# Editing a nanobody against a cupin domain-containing protein

The target was a cupin domain-containing protein: MTGYFGPIAKQTEKNKFFRQVLYTGKYAQLVVMCLQGGEEIGNEVHEKVDQFFRIEKGKAKFILNGKEEHLVKAEEAAIVPAGTYHNIINASKKEKLLLYTLYTPPNHPDGTVHKNKAEAEEAEKHEHAPKSGWAKIFG

The starting binder was a nanobody, numbered sequentially along its chain: DVQLVESGGGLVQPGGSLRLSCAASESISNFFFLAWYRQGPGEQRELVAVILNDGDSGYADSVKGRFTISRDNAKNMVYLLMSNLRPEDTAVYYCNRLNIDPWGQGTQVTVSS

Predicted complex (target, then binder):
Amino acid sequence: MTGYFGPIAKQTEKNKFFRQVLYTGKYAQLVVMCLQGGEEIGNEVHEKVDQFFRIEKGKAKFILNGKEEHLVKAEEAAIVPAGTYHNIINASKKEKLLLYTLYTPPNHPDGTVHKNKAEAEEAEKHEHAPKSGWAKIFG
Amino acid sequence: DVQLVESGGGLVQPGGSLRLSCAASESISNFFFLAWYRQGPGEQRELVAVILNDGDSGYADSVKGRFTISRDNAKNMVYLLMSNLRPEDTAVYYCNRLNIDPWGQGTQVTVSS
Repeated sequence: MTGYFGPIAKQTEKNKFFRQVLYTGKYAQLVVMCLQGGEEIGNEVHEKVDQFFRIEKGKAKFILNGKEEHLVKAEEAAIVPAGTYHNIINASKKEKLLLYTLYTPPNHPDGTVHKNKAEAEEAEKHEHAPKSGWAKIFG
Repeated sequence: DVQLVESGGGLVQPGGSLRLSCAASESISNFFFLAWYRQGPGEQRELVAVILNDGDSGYADSVKGRFTISRDNAKNMVYLLMSNLRPEDTAVYYCNRLNIDPWGQGTQVTVSS
């Protein structure tokens, strides 16, 4: 099938994996995520990727460059531009956070599934942060 | 919640040195950022040093050349070696995963004659 045409809200709400890639194109990658209560994606930066997020259920706290905070609730969206250090934290200790995200361009290998946070951390343990964004953390 | 417990603070004379320690309740090998902050009396908390999972580090201009952050993933420890201390370095020092709740109690460093 060319492209993606699917029930993205239902697929997001039914997803139980920490991360699951649904579609990888040349310039866009669609991913669904599930964070347990209190879980976080973890501080990271994508030097050349803008990333769109849509919250389907729950509340997410976005922390940009270690200091700028935004609460993003169900049916709301966020875009994190390339070069921005960010963390996304499930703001509830008890309820799941269910979201989908679009990487532009793709960030993960096609077909990636991380069943839980531990698998995601293992897959990412050799990544490096670019030094070009350091001033934003201190500035 | 990850617990981070600071220690190693104390009273030191100007020009002196001190090493702060931060013990984590979980493995720090998966934490992309670890950082030291400080808060002087009546001031807001400020970032003084950060270290990445690959060992790269960065410093606020006010402490460059005097402070060194390091991490020991095997011991779940983060350190801040402070040299050539000045009265203006007097503060409560905190370690954190880059502005993520909860914060520890911190450790007091007092630089005075």

All structures and changes in binding described here came from computation, not from experiment.

## CDR1 and CDR2 at positions 33 and 52

The binder edit F33Y was predicted to be a setback relative to the starting design, which served as the first template. It added a hydroxyl to an aromatic ring in CDR1. Neither version could be placed reliably on the target, so contacts could not explain the difference, and F33 stayed.

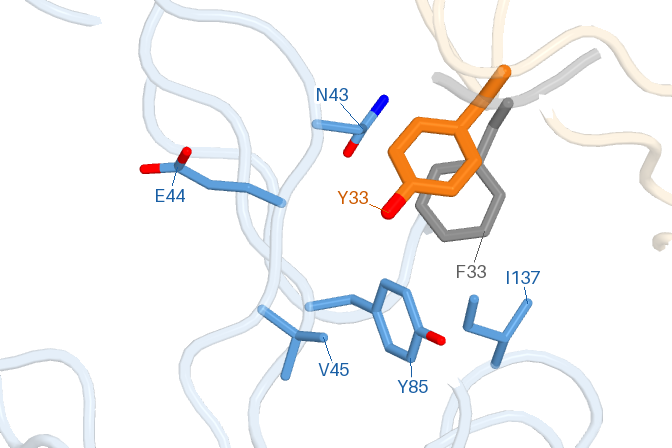
F33Y, with the old side chain in gray, the new one in orange, and target residues N43, E44, V45, Y85 and I137 in blue. Here and below, any dashes link polar atoms that lie close in one sampled model; the text counts only contacts that most of the models share.

The next design carried L52F in CDR2, and what followed was weaker predicted binding. A branched aliphatic side chain became a larger, flat and still hydrophobic ring. The binder's position remained uncertain, leaving no contacts to interpret, and the edit was dropped.

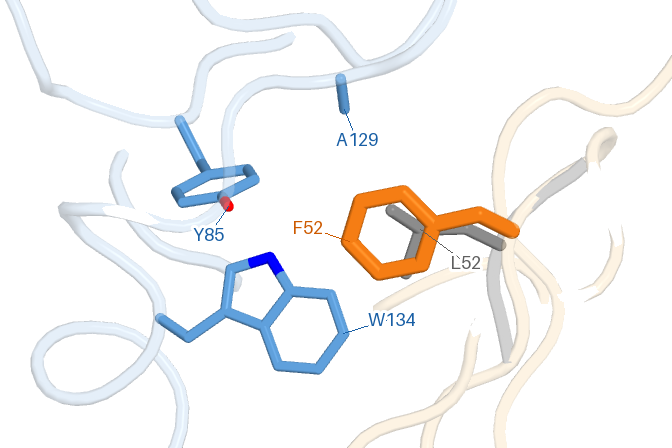
L52F, shown with target residues Y85, A129 and W134.

For the L52H design, predicted binding was far stronger than the template's. Where the leucine version had no dependable placement, this one settled with H52 against target H128, A129 and W134. Since phenylalanine had not helped, a ring alone was apparently insufficient. The smaller, polar imidazole may have better suited a patch that mixed aromatic surface with polar atoms. This design became the template.

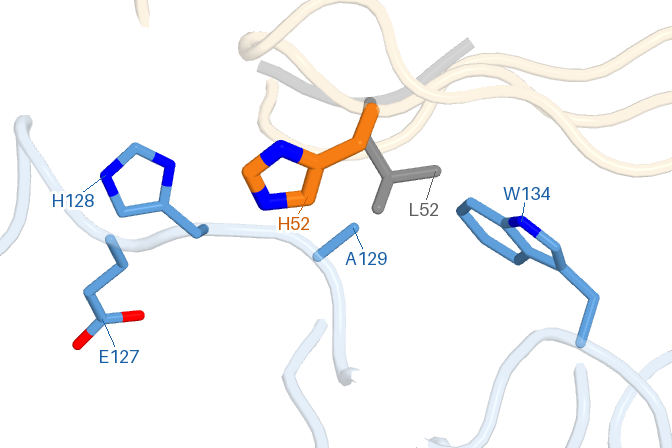
L52H, shown with target residues E127, H128, A129 and W134.

## The charged and polar contacts of CDR3

With R97F, the binder's engagement with the target was expected to be severely impaired. R97 had formed a salt bridge with target E40, and with phenylalanine there the complex lost its defined arrangement. A neutral ring cannot replace arginine's positive charge beside a carboxylate, which suggested that this pairing helped anchor CDR3. The template kept R97.

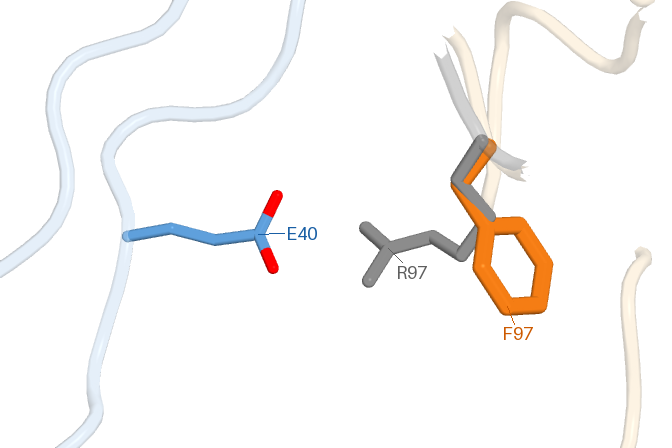
R97F laid onto the template's pose, shown with target residue E40.

D56P+Y59T+D101L was strongly unfavorable for modelled binding. In the template, D56 had rested against target A129 and W134, Y59 had grazed target F138, and D101 had made a salt bridge with target K61. The edited binder had no reliable placement and was set aside. Leucine removed a charge partner and proline may have distorted CDR2, but the effects could not be separated.

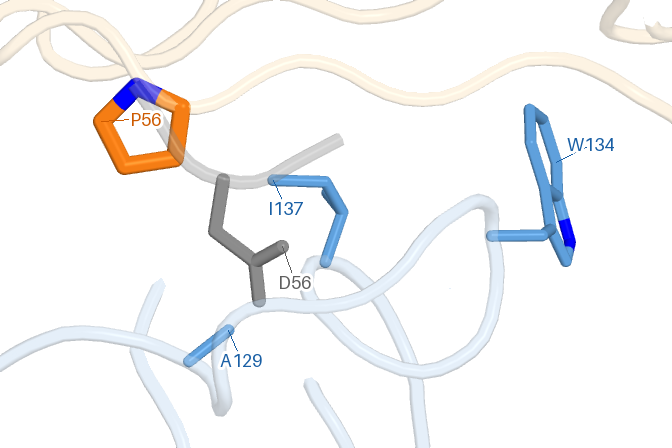
D56P, shown with target residues A129, W134 and I137.

F32T+D56G+N99T was predicted to be a large setback. Binder F32 had lain against target E124, K125 and E127, and binder D56 against target A129 and W134. Binder N99 had contacted target I63, G66 and K67, hydrogen bonding to the K67 backbone and to E69. After the edits, no trustworthy arrangement remained. Lost contact surface or a more flexible CDR2 could have been responsible, and the template was unchanged.

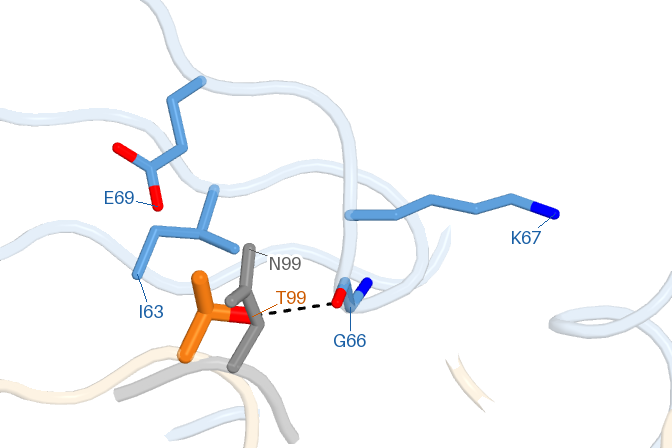
N99T, shown with target residues I63, G66, K67 and E69.

## The surface around target W134 and its neighbors

Changing the binder by N30L+F33I+Y59R lowered its predicted binding, although the complex kept a defined arrangement. L30 still met target E121, I33 met target N43, Y85 and W134 as the phenylalanine had, and R59 kept only a glancing contact with target F138.

Elsewhere, binder D54 gained a salt bridge with target K131, while binder N99 lost its contact with target I63 and its hydrogen bond to the backbone of target K67. Isoleucine may have fitted the aromatic neighbors less well than a flat ring, but the contacts did not single out a cause. None of these edits was kept.

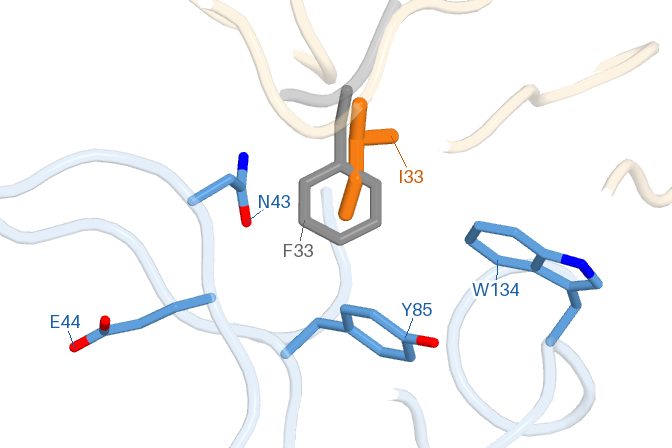
F33I, shown with target residues N43, E44, Y85 and W134.

For D56I+G58V+I100W, computed binding was far weaker than the template's. Binder D56 had contacted target A129 and W134, binder G58 had skimmed target W134 and F138, and binder I100 had leaned on target I89. Every edit added hydrophobic bulk, yet the design could no longer be placed reliably and was discarded. Crowding was plausible, though it could not be assigned to one position.

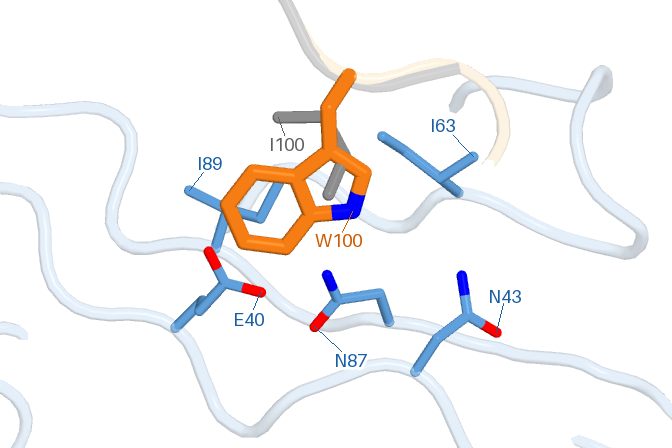
I100W laid onto the template's pose, shown with target residues E40, N43, I63, N87 and I89.

When the binder took on G58L alone, its engagement was expected to be greatly impaired. The light contact of G58 with target W134 and F138 might have suggested a gap to fill, but leucine left the binder without a settled position. There may have been no room for a side chain, or the backbone may have needed glycine's freedom. G58 stayed.

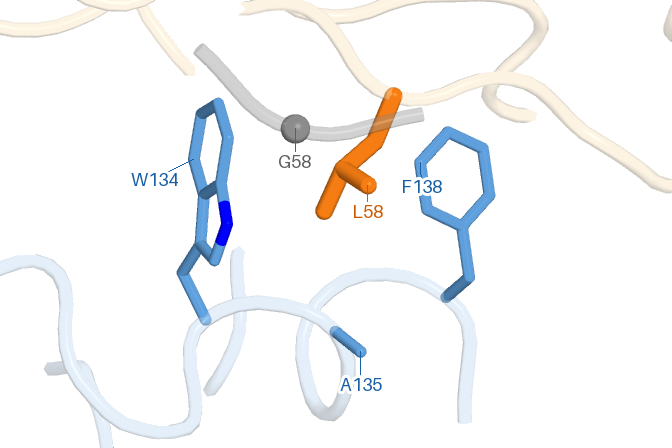
G58L, shown with target residues W134, A135 and F138.

F32P+F33I+G58A was highly unfavorable for predicted binding. These edits altered the binder's contacts with target E124, K125 and E127 at position 32, with N43, Y85 and W134 at 33, and with W134 and F138 at 58. No dependable complex emerged, and the template stood. Because an earlier design containing F33I had stayed in place, suspicion fell more on the proline or the lost glycine, without proof against either.

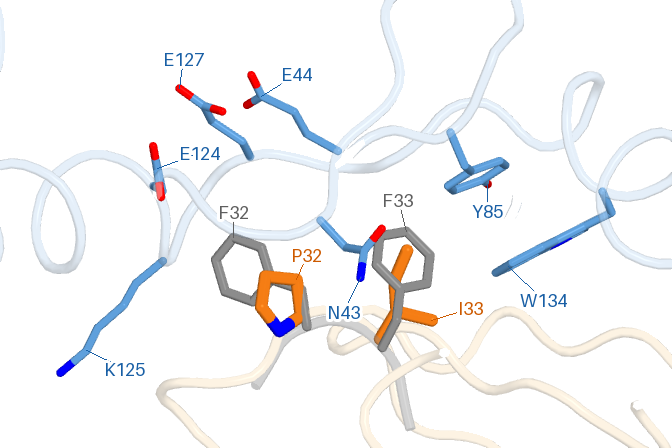
F32P+F33I, shown with target residues including N43, Y85, E124, E127 and W134.

## Where CDR1 and CDR3 meet target N43

G58F+L98H+N99R was a major setback in the prediction. Binder L98 had nestled against target N43, G66 and I137, next to the hydrogen bonds that binder N99 made with target K67 and E69. The edits made position 98 more polar, put a long charged side chain at 99 and again replaced G58. The design had no reliable placement and was dropped. Given the G58L result, bulk at 58 might alone have sufficed.

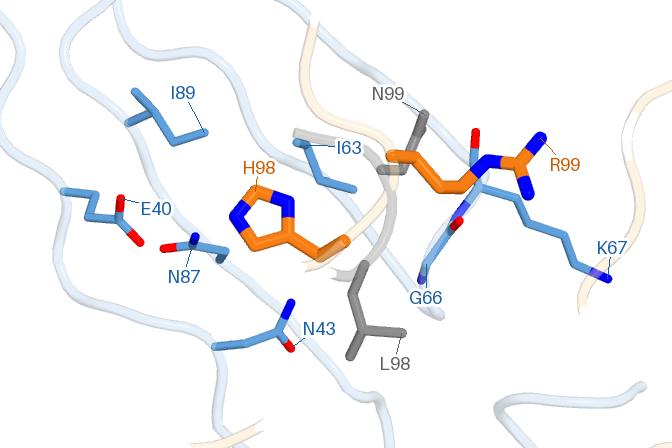
L98H+N99R laid onto the template's pose, shown with target residues including N43, I63, G66 and K67.

The binder was next changed by F33G, and a steep fall in predicted binding followed. Removing the ring that had lain against target N43, Y85 and W134 left the complex undefined. This single edit suggested that F33 supplied important packing surface, although glycine could also have loosened CDR1. The template retained its phenylalanine.

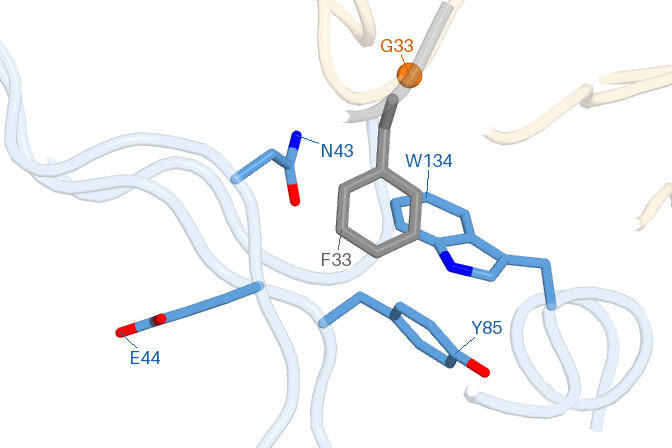
F33G, shown with target residues N43, E44, Y85 and W134.

The L98D design had far weaker modelled binding than the template. Leucine's contacts with target N43, G66 and I137 gave way to an uncertain placement. Aspartate branches much as leucine does, but it is charged and costly to remove from water, so this site probably favored a nonpolar side chain. L98 was kept.

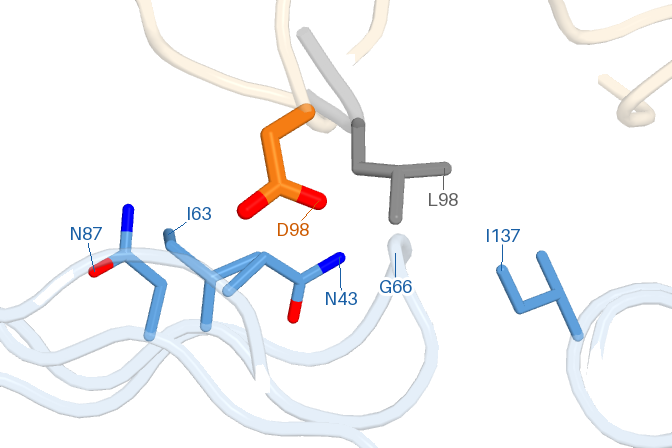
L98D, shown with target residues N43, I63, G66, N87 and I137.

## The loops facing target I63, Y85 and I89

With F32L+Y59A+N99G, the binder's engagement was expected to be enhanced. Whereas F32 had pressed against target E124, K125 and E127, L32 only brushed target N43, E124 and E127. A59 stayed in marginal contact with target F138. G99 gave up asparagine's hydrogen bonds and lightly touched target I63, G66 and E69. Meanwhile, binder F33 gained a contact with target E44.

The smaller side chains may have let the loops settle better around F33, although no individual edit could be credited. The hydrogen bonds of N99 were evidently dispensable in this combination. All three edits entered the template, alongside L52H.

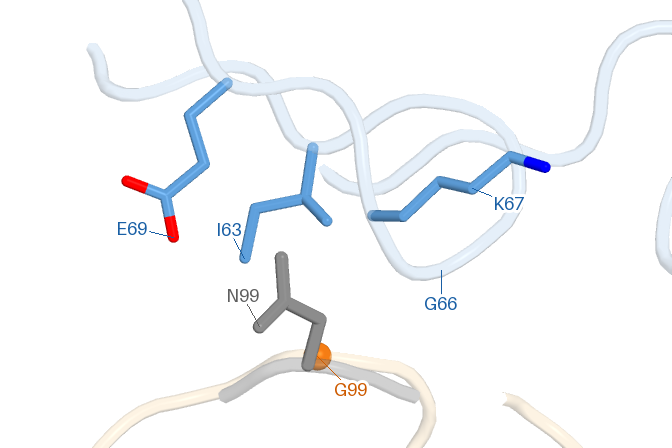
N99G, shown with target residues I63, G66, K67 and E69.

I100V was favorable for predicted binding. Valine, one carbon smaller, preserved isoleucine's hydrophobic contact with target I89. The neighboring binder residue D101 also ceased to sit close to target E69. Both are negatively charged, so a small adjustment of CDR3 may have relieved their repulsion. This design became the template.

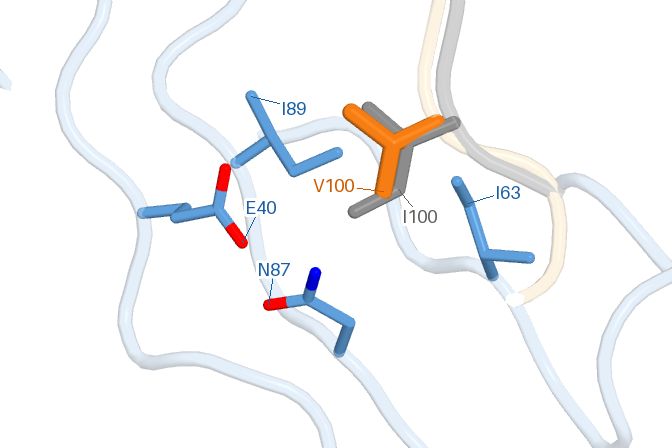
I100V, shown with target residues E40, I63, N87 and I89.

F33E was predicted to be a severe setback. In this template F33 had contacted target N43, E44, Y85 and W134, and with glutamate the binder had no convincing position. The edit both removed the aromatic surface and introduced a negative charge near target E44, either of which could have explained the loss. It was not kept.

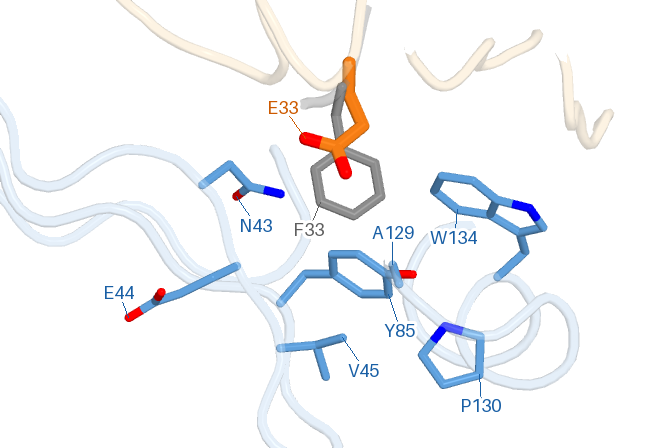
F33E, shown with target residues including N43, E44, Y85 and W134.

## The interface as a whole

The best design carried F32L+L52H+Y59A+N99G+I100V. It was predicted to bind far better than the starting nanobody, and its interface was modelled with confidence.

Its sequence was: DVQLVESGGGLVQPGGSLRLSCAASESISNFLFLAWYRQGPGEQRELVAVIHNDGDSGAADSVKGRFTISRDNAKNMVYLLMSNLRPEDTAVYYCNRLGVDPWGQGTQVTVSS

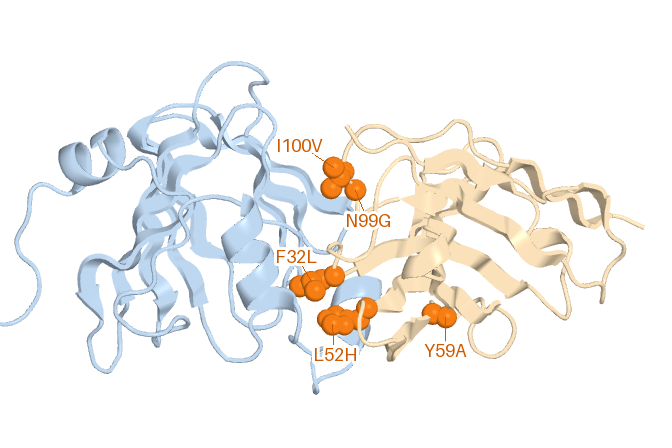
The whole final complex, with the target in pale blue, the binder in pale orange, and side chains that differ from the start as orange spheres.

The predictions favored phenylalanine at binder position 33 against target Y85 and W134, histidine at 52 against target H128, A129 and W134, and a nonpolar leucine at 98 against target N43, G66 and I137. They also favored a positive residue at 97 opposite target E40, glycine at 58, and a compact hydrophobic residue at 100 beside target I89. Each of these preferences had support from a single edit.

Smaller side chains at binder positions 32, 59 and 99 were favored only as a group. Other modelled contacts were never tested in isolation, including salt bridges from binder D1 and D101 to target K93 and K61, respectively, and the packing of binder L47, V50 and A60 around target F138.

The changes to avoid, by these predictions, were bulk at 58, negative charge at 33 or 98, removal of the ring at 33, and loss of the charge at 97. Overall, they favored a binder that kept its aromatic, aliphatic and charged anchors, with modestly sized side chains around them.